The target is a CDGSH iron-sulfur domain-containing protein, or possibly one domain of it: MTDEVIIQYRKNGPYIVKGPAKLVDYEGNEYPITGTVALCRCGGSGNKPFCDGTHRRNGFQAEETLAGRTSQTRPTT

The starting binder is an antibody Fv: VH: QVQLQESGPGLVKPSETLSLTCTVSGFSVSSDSHHWVRQAPGKGLEWLGVIRPKGSTEYNTPFTSRLTISVDTSKNQFSLKLSSVTAADTAVYYCARDDKGGTVHWGQGTLVTVSS VL: EIVLTQSPDFQSVTPKEKVTITCRASQSVLSVLHWYQQKPDQSPKLLIKHASTLQSGIPSRFSGSGSGTDFTLTINSLEAEDAATYYCQQDYIDDITFGQGTKLEIK

Computed backbone of the complex, before any changes:
């Protein structure tokens, strides 16, 4: 909803981050995500960390889903 | 040299399935990603989908229920099937190869008219 | 869906003039924007990849610039053979999309 950040990974493609969010590198530099940003998952982008479409060309395949993968986080007192 | 050539019927009746084949010469059809793109008469380019080297496909969202892209490695061809066509599907259909070096190779295009 | 809007839709130009065509994206595509040329009755031809990288065999009079949402294709000294329709295209997020096209005619 209004407070939820969605990270959706595409079939055979990038991670899609829908803001508002911050992308932060290992030096602490920030890139604000106010809309939608595609992040490289295939490892082949020439503009990392961002997707540049290379996943369509390099034979990247990742079709796993989250079906049956549930987080059992339980607040206890 | 890589070459792509579209082939198939130029006339398809409404509600039937449009079926096209692209024959690839010079390189294996399995070595790069291949696309279908269309262009209605007097209009712009519209991407339909891609088949990747390992056979996975991705389709433009409006076409996901009607579009199938497949490959026949023994004939070095890839194909398009678009079901339930209407007059709005009348277009020049292009096949294209997206090579690993970043160049894109296009077929000459073939006009398909959807008419009674 | 990322919508690419080109300007102008049509331009009639004199040889040797500088021509500028713009492409605006409905949201940032970073630099993952490409330019194609299509001459009448021909297949599209890739001119520029990733906003500014001129493709092999393309005359140096063509150049591209921009990032984010605003992009420009420039032809620095127009030649008669440049009469064509030009399309921007992005493949950054989701479905691949094209601009509506800009048609150049030579006076």
């Amino acid at each position: 909803m209004t407070d939820e950040v969605i990270i959706q990974y595409r079939k055979n493609g990038p991670y899609i981050v829908k803001g508002p969010a911050k992308l932060v590198d290992y030096e602490g530099n920030e890139y604000p995500i106010t809309g939608t940003v595609a992040l490289c998952r295939c490892g082949g982008s020439g503009n990392k960390p961002f997707c540049d479409g290379t996943h369509r060309r390099n034979g990247f395949q990742a079709e796993e889903t989250l079906a049956g993968r549930t987080s059992q986080t339980r607040p206890t007192t | 040299q890589v070459q792509l050539q579209e082939s198939g019927p130029g006339l398809v009746k409404p509600s039937e399935t449009l079926s096209l084949t692209c024959t690839v010469s010079g390189f294996s059809v399995s070595s790069d990603s291949h696309h279908w793109v269309r262009q209605a008469p007097g209009k712009g380019l519209e991407w339909l989908g891609v088949i990747r080297p390992k056979g996975s496909t991705e389709y433009n969202t409006p076409f996901t229920s009607r579009l199938t892209i497949s490959v026949d490695t023994s004939k070095n061809q890839f194909s398009l099937k678009l079901s339930s066509v209407t007059a709005a599907d009348t277009a020049v259909y292009y096949c294209a190869r997206d090579d690993k070096g970043g160049t894109v190779h296009w077929g000459q295009g073939t006009l398909v008219t959807v008419s009674s | 869906e990322i919508v690419l809007t080109q300007s102008p839709d049509f331009q009639s130009v004199t040889p040797k003039e500088k021509v500028t065509i713009t492409c605006r994206a409905s949201q940032s595509v970073l630099s993952v924007l490409h330019w194609y040329q299509q001459k009448p009755d021909q297949s599209p031809k890739l001119l520029i990849k990733h906003a500014s990288t001129l493709q092999s065999g393309i005359p140096s009079r063509f150049s591209g610039s921009g990032s984010g949402t605003d992009f420009t294709l420039t032809i620095n000294s127009l030649e008669a053979e440049d009469a064509a329709t030009y399309y921007c295209q992005q493949d950054y997020i989701d479905d691949i999309t094209f601009g509506q096209g800009t048609k150049l005619e030579i006076k």

Residues are numbered sequentially along each chain, and binder residues are labelled heavy or light. The site on the target includes a helical stretch (Arg56, Arg57, Asn58), strand residues (Arg10, Ile16, Thr36 to Ala38) and loops carrying Asn12, Asn47, Phe50 to Gly53, Gly59, Gln61 and Glu63. The heavy chain initially sits mainly against the helical stretch, while the light chain also reaches the strands and the Phe50 loop. All structures and binding changes here are computed, and none has been checked by measurement.

## Variant 1: light Y92W

Light Tyr92, in CDR-L3, rests on target Ala38 and Cys51 and hydrogen-bonds to the Ala38 backbone. With Y92W, the binder is expected to bind less tightly than the starting design, which remains the parent. The variant cannot be placed reliably on the target. Tryptophan is bulkier and lacks the hydroxyl, and either difference could matter.

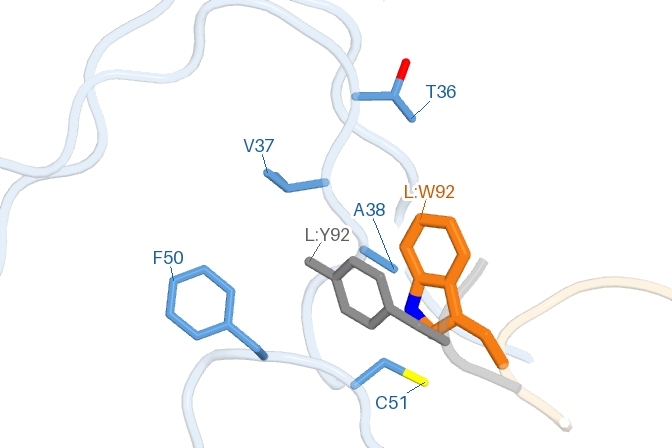
Light Y92W near target Ala38 and Cys51, with the old side chain gray, the new one orange and target residues blue. Throughout, dashed lines are the polar contacts of just the one model drawn; the text follows the consensus of the predictions, so the two can differ.

## Variant 2: heavy D98L

Heavy Asp98, in CDR-H3, lies against target Arg57 and forms a salt bridge with it. The D98L variant's predicted affinity is lower than the parent's, so aspartate stays. No dependable structure emerges, but leucine cannot pair with a positive charge, and losing the bridge is the likely cost.

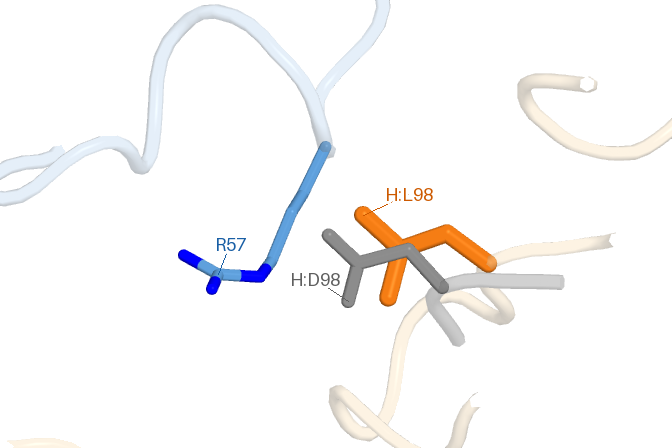
Heavy D98L beside target Arg57.

## Variant 3: heavy S33N

Heavy Ser33, in CDR-H1, hydrogen-bonds to the backbone of target Arg56. The computed effect of S33N on binding is negative, and the parent is unchanged. The new contacts are uncertain. Asparagine can also form hydrogen bonds, but it may be too large this close to the target's backbone.

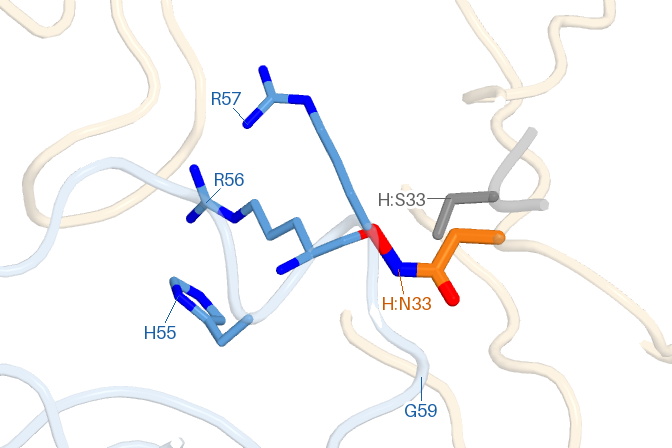
Heavy S33N with target His55, Arg56, Arg57 and Gly59.

## Variant 4: heavy S33A

This replacement removes the hydroxyl from the same serine, the partner of target Arg56's backbone. With S33A, the binder is expected to bind more tightly, and this variant becomes the parent. Heavy Ala33 only grazes target Arg56 and Arg57. Together with the asparagine result, this suggests that small size matters more here than hydrogen bonding.

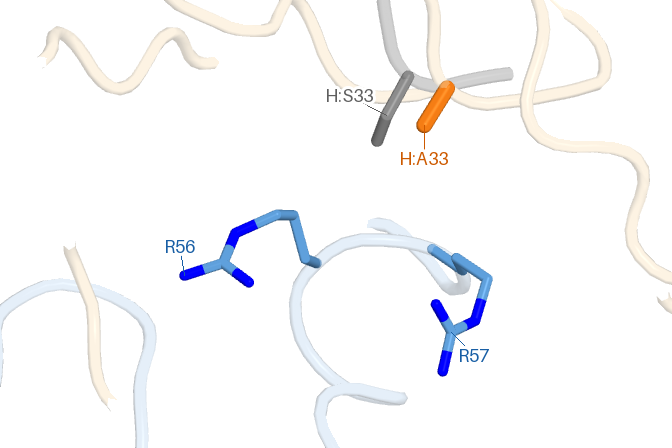
Heavy S33A beside target Arg56 and Arg57.

## Variant 5: light S31N

Light Ser31, in CDR-L1, has no lasting contact with the target. The S31N variant's predicted affinity is about the same as the parent's, and it is not carried forward. Light Asn31 brushes target Asn47, while light Ile93 gains contact with target Ile16. Position 31 is probably too peripheral for this replacement to count.

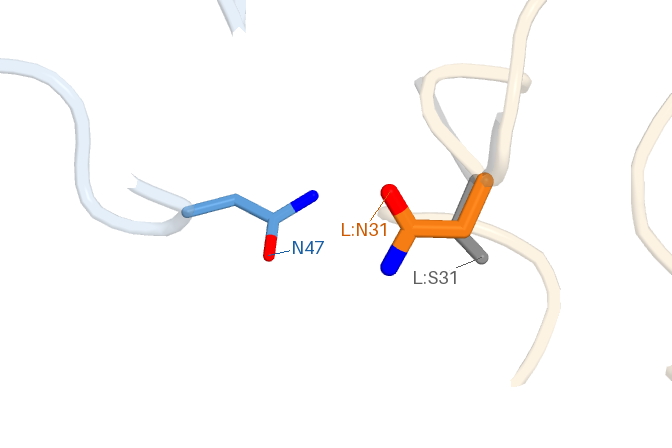
Light S31N near target Asn47.

## Variant 6: light Y92D

Here a short, acidic side chain replaces the light Tyr92 ring that covers target Ala38 and Cys51. The modelled effect of Y92D on binding is negative, so the parent stands. There is no trustworthy pose to inspect, but a carboxylate is costly to pull out of water and probably suits this largely nonpolar patch poorly.

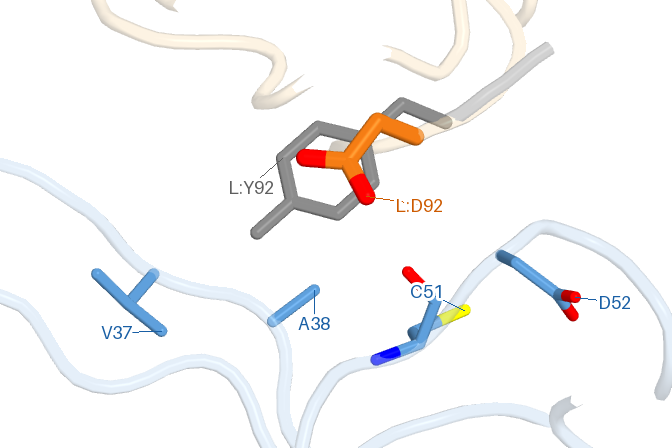
Light Y92D with target Val37, Ala38, Cys51 and Asp52.

## Variant 7: heavy V50W

Heavy Val50, in CDR-H2, makes only glancing contact with target Arg56. With V50W, binding is expected to be weaker, and valine is retained. The arrangement of the complex becomes uncertain. A sparse contact need not mean spare room, and the large indole may crowd the binder residues surrounding target Arg56.

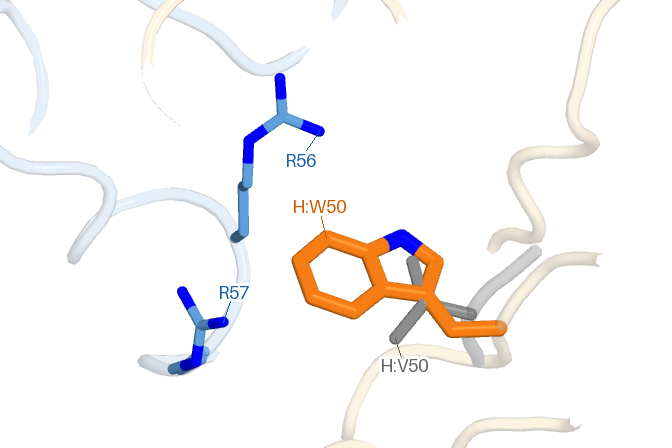
Heavy V50W near target Arg56 and Arg57.

## Variant 8: light Y92S

Serine keeps a hydroxyl at light position 92 but removes the ring lying on target Ala38 and Cys51. The Y92S variant's computed affinity falls below the parent's, and it is set aside. Light Ser92 scarcely reaches either residue, and the hydrogen bond to Ala38 disappears. Elsewhere, heavy Glu58 gains a salt bridge with target Arg10, and light Asp91 trades its backbone hydrogen bond to target Arg56 for a salt bridge. These apparently cannot make up for tyrosine's packing and reach.

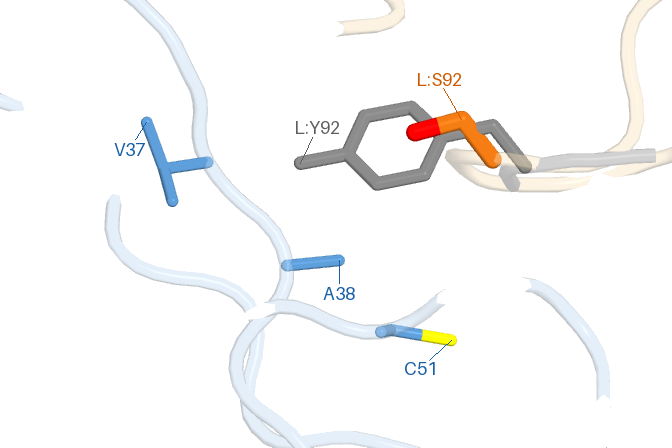
Light Y92S with target Val37, Ala38 and Cys51.

## Variant 9: light Y92I

A branched hydrocarbon now replaces light Tyr92 against target Ala38 and Cys51. The predicted effect of Y92I on binding is negative, leaving the parent in place. Light Ile92 still contacts both residues, and heavy Pro53 gains contact with target Asn58, but the hydrogen bond to Ala38 is gone. Nonpolar contact alone seems insufficient.

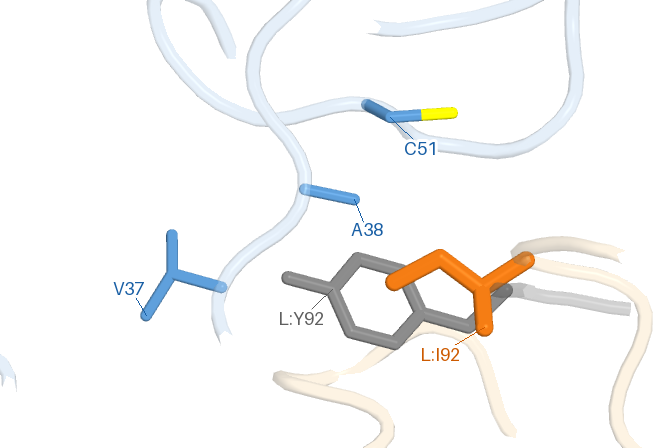
Light Y92I beside target Val37, Ala38 and Cys51.

## Variant 10: heavy R52W

In the current parent, heavy Arg52 of CDR-H2 lies against target Arg56 and hydrogen-bonds to the backbones of target Asn12 and Phe60. With R52W, the binder is expected to hold less tightly, so the replacement is dropped. Heavy Trp52 touches Asn12 and Arg56 but makes neither hydrogen bond. Heavy Ser56 gains hydrogen bonds to target Asn12 and Glu63, and heavy Glu58 pairs with target Arg10. However, heavy Pro53 leaves target Gly59, and light Asp91 loses its backbone bond to target Arg56. The rigid ring may force an unfavorable shift across the interface.

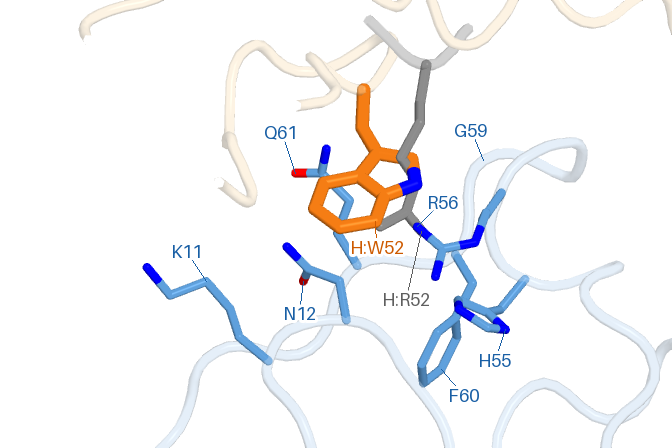
Heavy R52W among target Asn12, Arg56, Gly59 and Phe60.

## Variant 11: heavy R52T

Threonine is neutral and much shorter than heavy Arg52, which reaches the backbones of target Asn12 and Phe60. The R52T variant's predicted affinity is higher than the parent's, making it the new parent. Heavy Thr52 gives up those bonds and nestles against target Arg56 and Gly59. Heavy Pro53 moves from target Gly59 to Asn58, and heavy Ser56 hydrogen-bonds to target Gln61. Removing a positive charge beside Arg56 may help, but tryptophan does that too, so compactness probably matters.

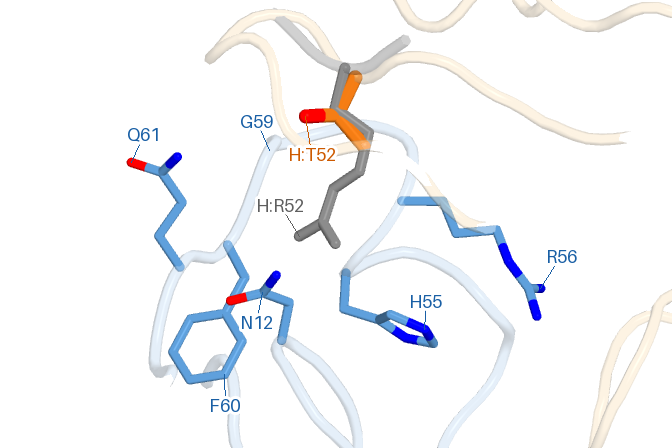
Heavy R52T among target Asn12, Arg56, Gly59 and Gln61.

## Variant 12: light Y92L

Light Tyr92 still covers target Ala38 and Cys51 and bonds to the Ala38 backbone. The computed effect of Y92L on binding is negative, and tyrosine stays. Light Leu92 preserves the packing without the hydrogen bond. Heavy Thr52 and Pro53 lose their packing against the target's helical stretch, while heavy Ser56 settles against target Gln61, light His50 bonds to the backbone of target Asp52, and light Ile93 meets target Pro14. As with isoleucine, the likely deficit is a ring that holds a hydroxyl at the necessary distance.

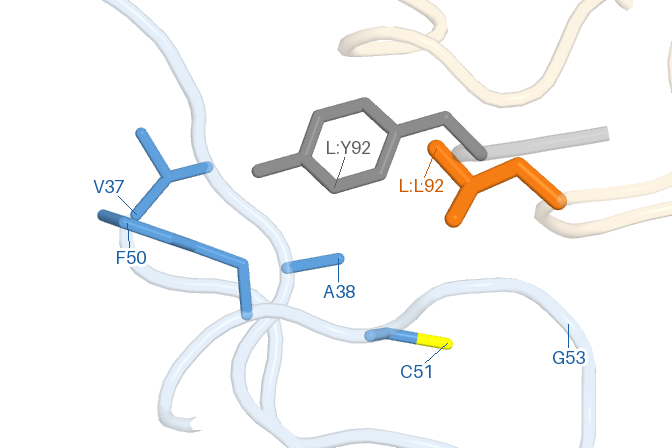
Light Y92L with target Val37, Ala38, Phe50 and Cys51.

## Variant 13: light L30T

Light Leu30, in CDR-L1, leans on target Phe50. With L30T, the binder is expected to bind more tightly, and the replacement joins the parent. Light Thr30 keeps the Phe50 contact and adds a hydrogen bond to target Asn47. With both a methyl and a hydroxyl, threonine plausibly suits this boundary between aromatic and polar surface.

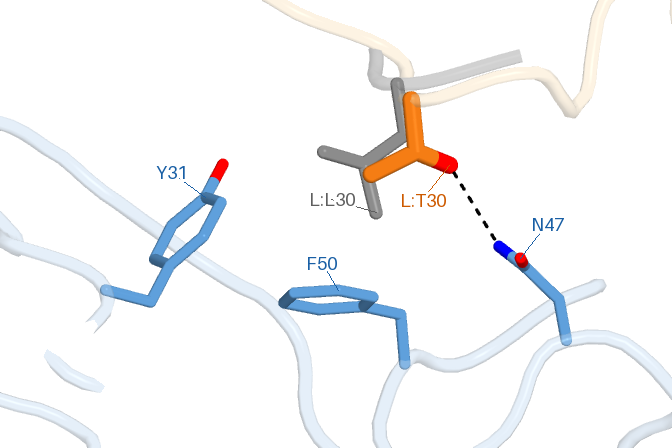
Light L30T near target Tyr31, Asn47 and Phe50.

## Variant 14: light Q27L, D94G and D95P

Light Gln27, in CDR-L1, skims target Thr36. In CDR-L3, light Asp94 forms a salt bridge with target Arg10 and a backbone hydrogen bond to target Arg56, while light Asp95 has no consistent target contact. With Q27L, D94G and D95P together, predicted affinity exceeds the parent's, and all three are kept.

Light Leu27 now rests on target Thr36, a contact that light Ile93 loses. Light Gly94 gives up both of aspartate's interactions but bonds to Arg10 through its backbone, and light Asp91 gains a backbone bond to Arg56. Light Pro95 has no steady contact either. Better packing or a reshaped loop could explain the gain, but no single replacement can be credited.

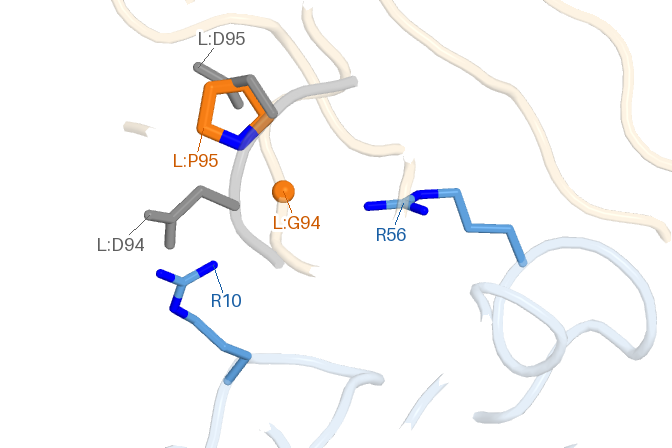
Light D94G and D95P with target Arg10 and Arg56.

## Variant 15: light V32K

Light Val32, in CDR-L1, sits against target Asp52. The predicted effect of V32K on binding is strongly negative, and the parent is retained. No reliable pose is available to explain the drop. Although lysine could in principle pair with Asp52, it may be too long for the space or be repelled by target Arg57.

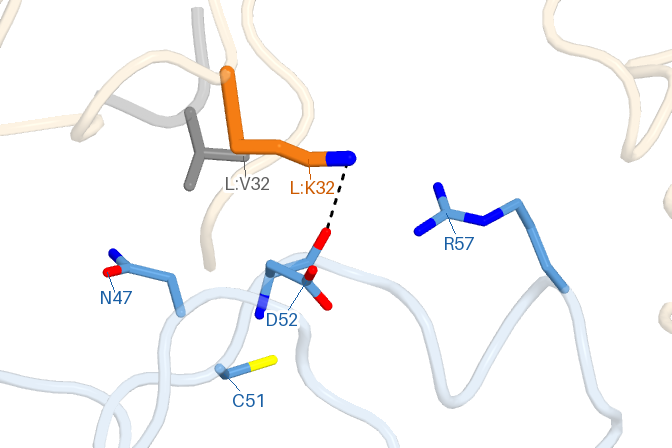
Light V32K near target Asn47, Cys51, Asp52 and Arg57.

## The resulting design

The best design overall is variant 14: VH: QVQLQESGPGLVKPSETLSLTCTVSGFSVSSDAHHWVRQAPGKGLEWLGVITPKGSTEYNTPFTSRLTISVDTSKNQFSLKLSSVTAADTAVYYCARDDKGGTVHWGQGTLVTVSS VL: EIVLTQSPDFQSVTPKEKVTITCRASLSVTSVLHWYQQKPDQSPKLLIKHASTLQSGIPSRFSGSGSGTDFTLTINSLEAEDAATYYCQQDYIGPITFGQGTKLEIK

It carries heavy S33A and R52T with light Q27L, L30T, D94G and D95P. It is predicted to bind far better than the starting design, and its interface is modelled with confidence.

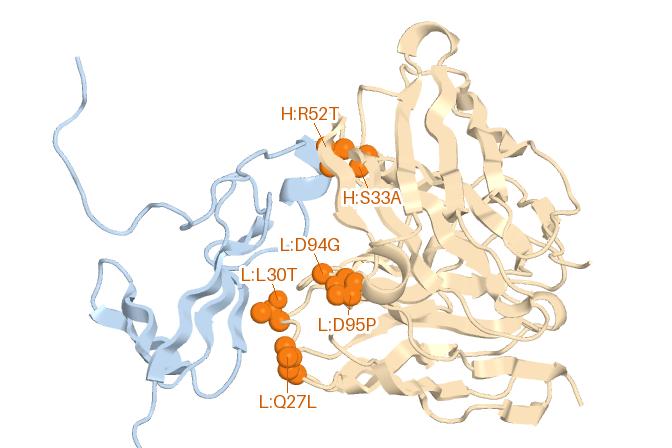
The whole final complex, with the target pale blue, the binder pale orange and side chains that differ from the start as orange spheres.

The predictions favor a binder that engages both the target's helical arginines and its Ala38–Cys51 patch. Acidic side chains meet the arginines: heavy Asp98 and light Asp91 pair with Arg57, and heavy Glu58 with Arg56, although only Asp98 is tested by replacement. The patch prefers tyrosine at light 92 over every alternative tried, probably for its combination of packing and hydrogen bonding.

Around these anchors, the predictions favor compact side chains: alanine at heavy 33, threonine at heavy 52 and light 30, and valine at heavy 50 and light 32. Light Leu27, Gly94 and Pro95 are supported only as a set. The changes to avoid are added bulk beside target Arg56, a nonpolar residue in place of heavy Asp98, loss of light Tyr92 and, above all, lysine at light 32.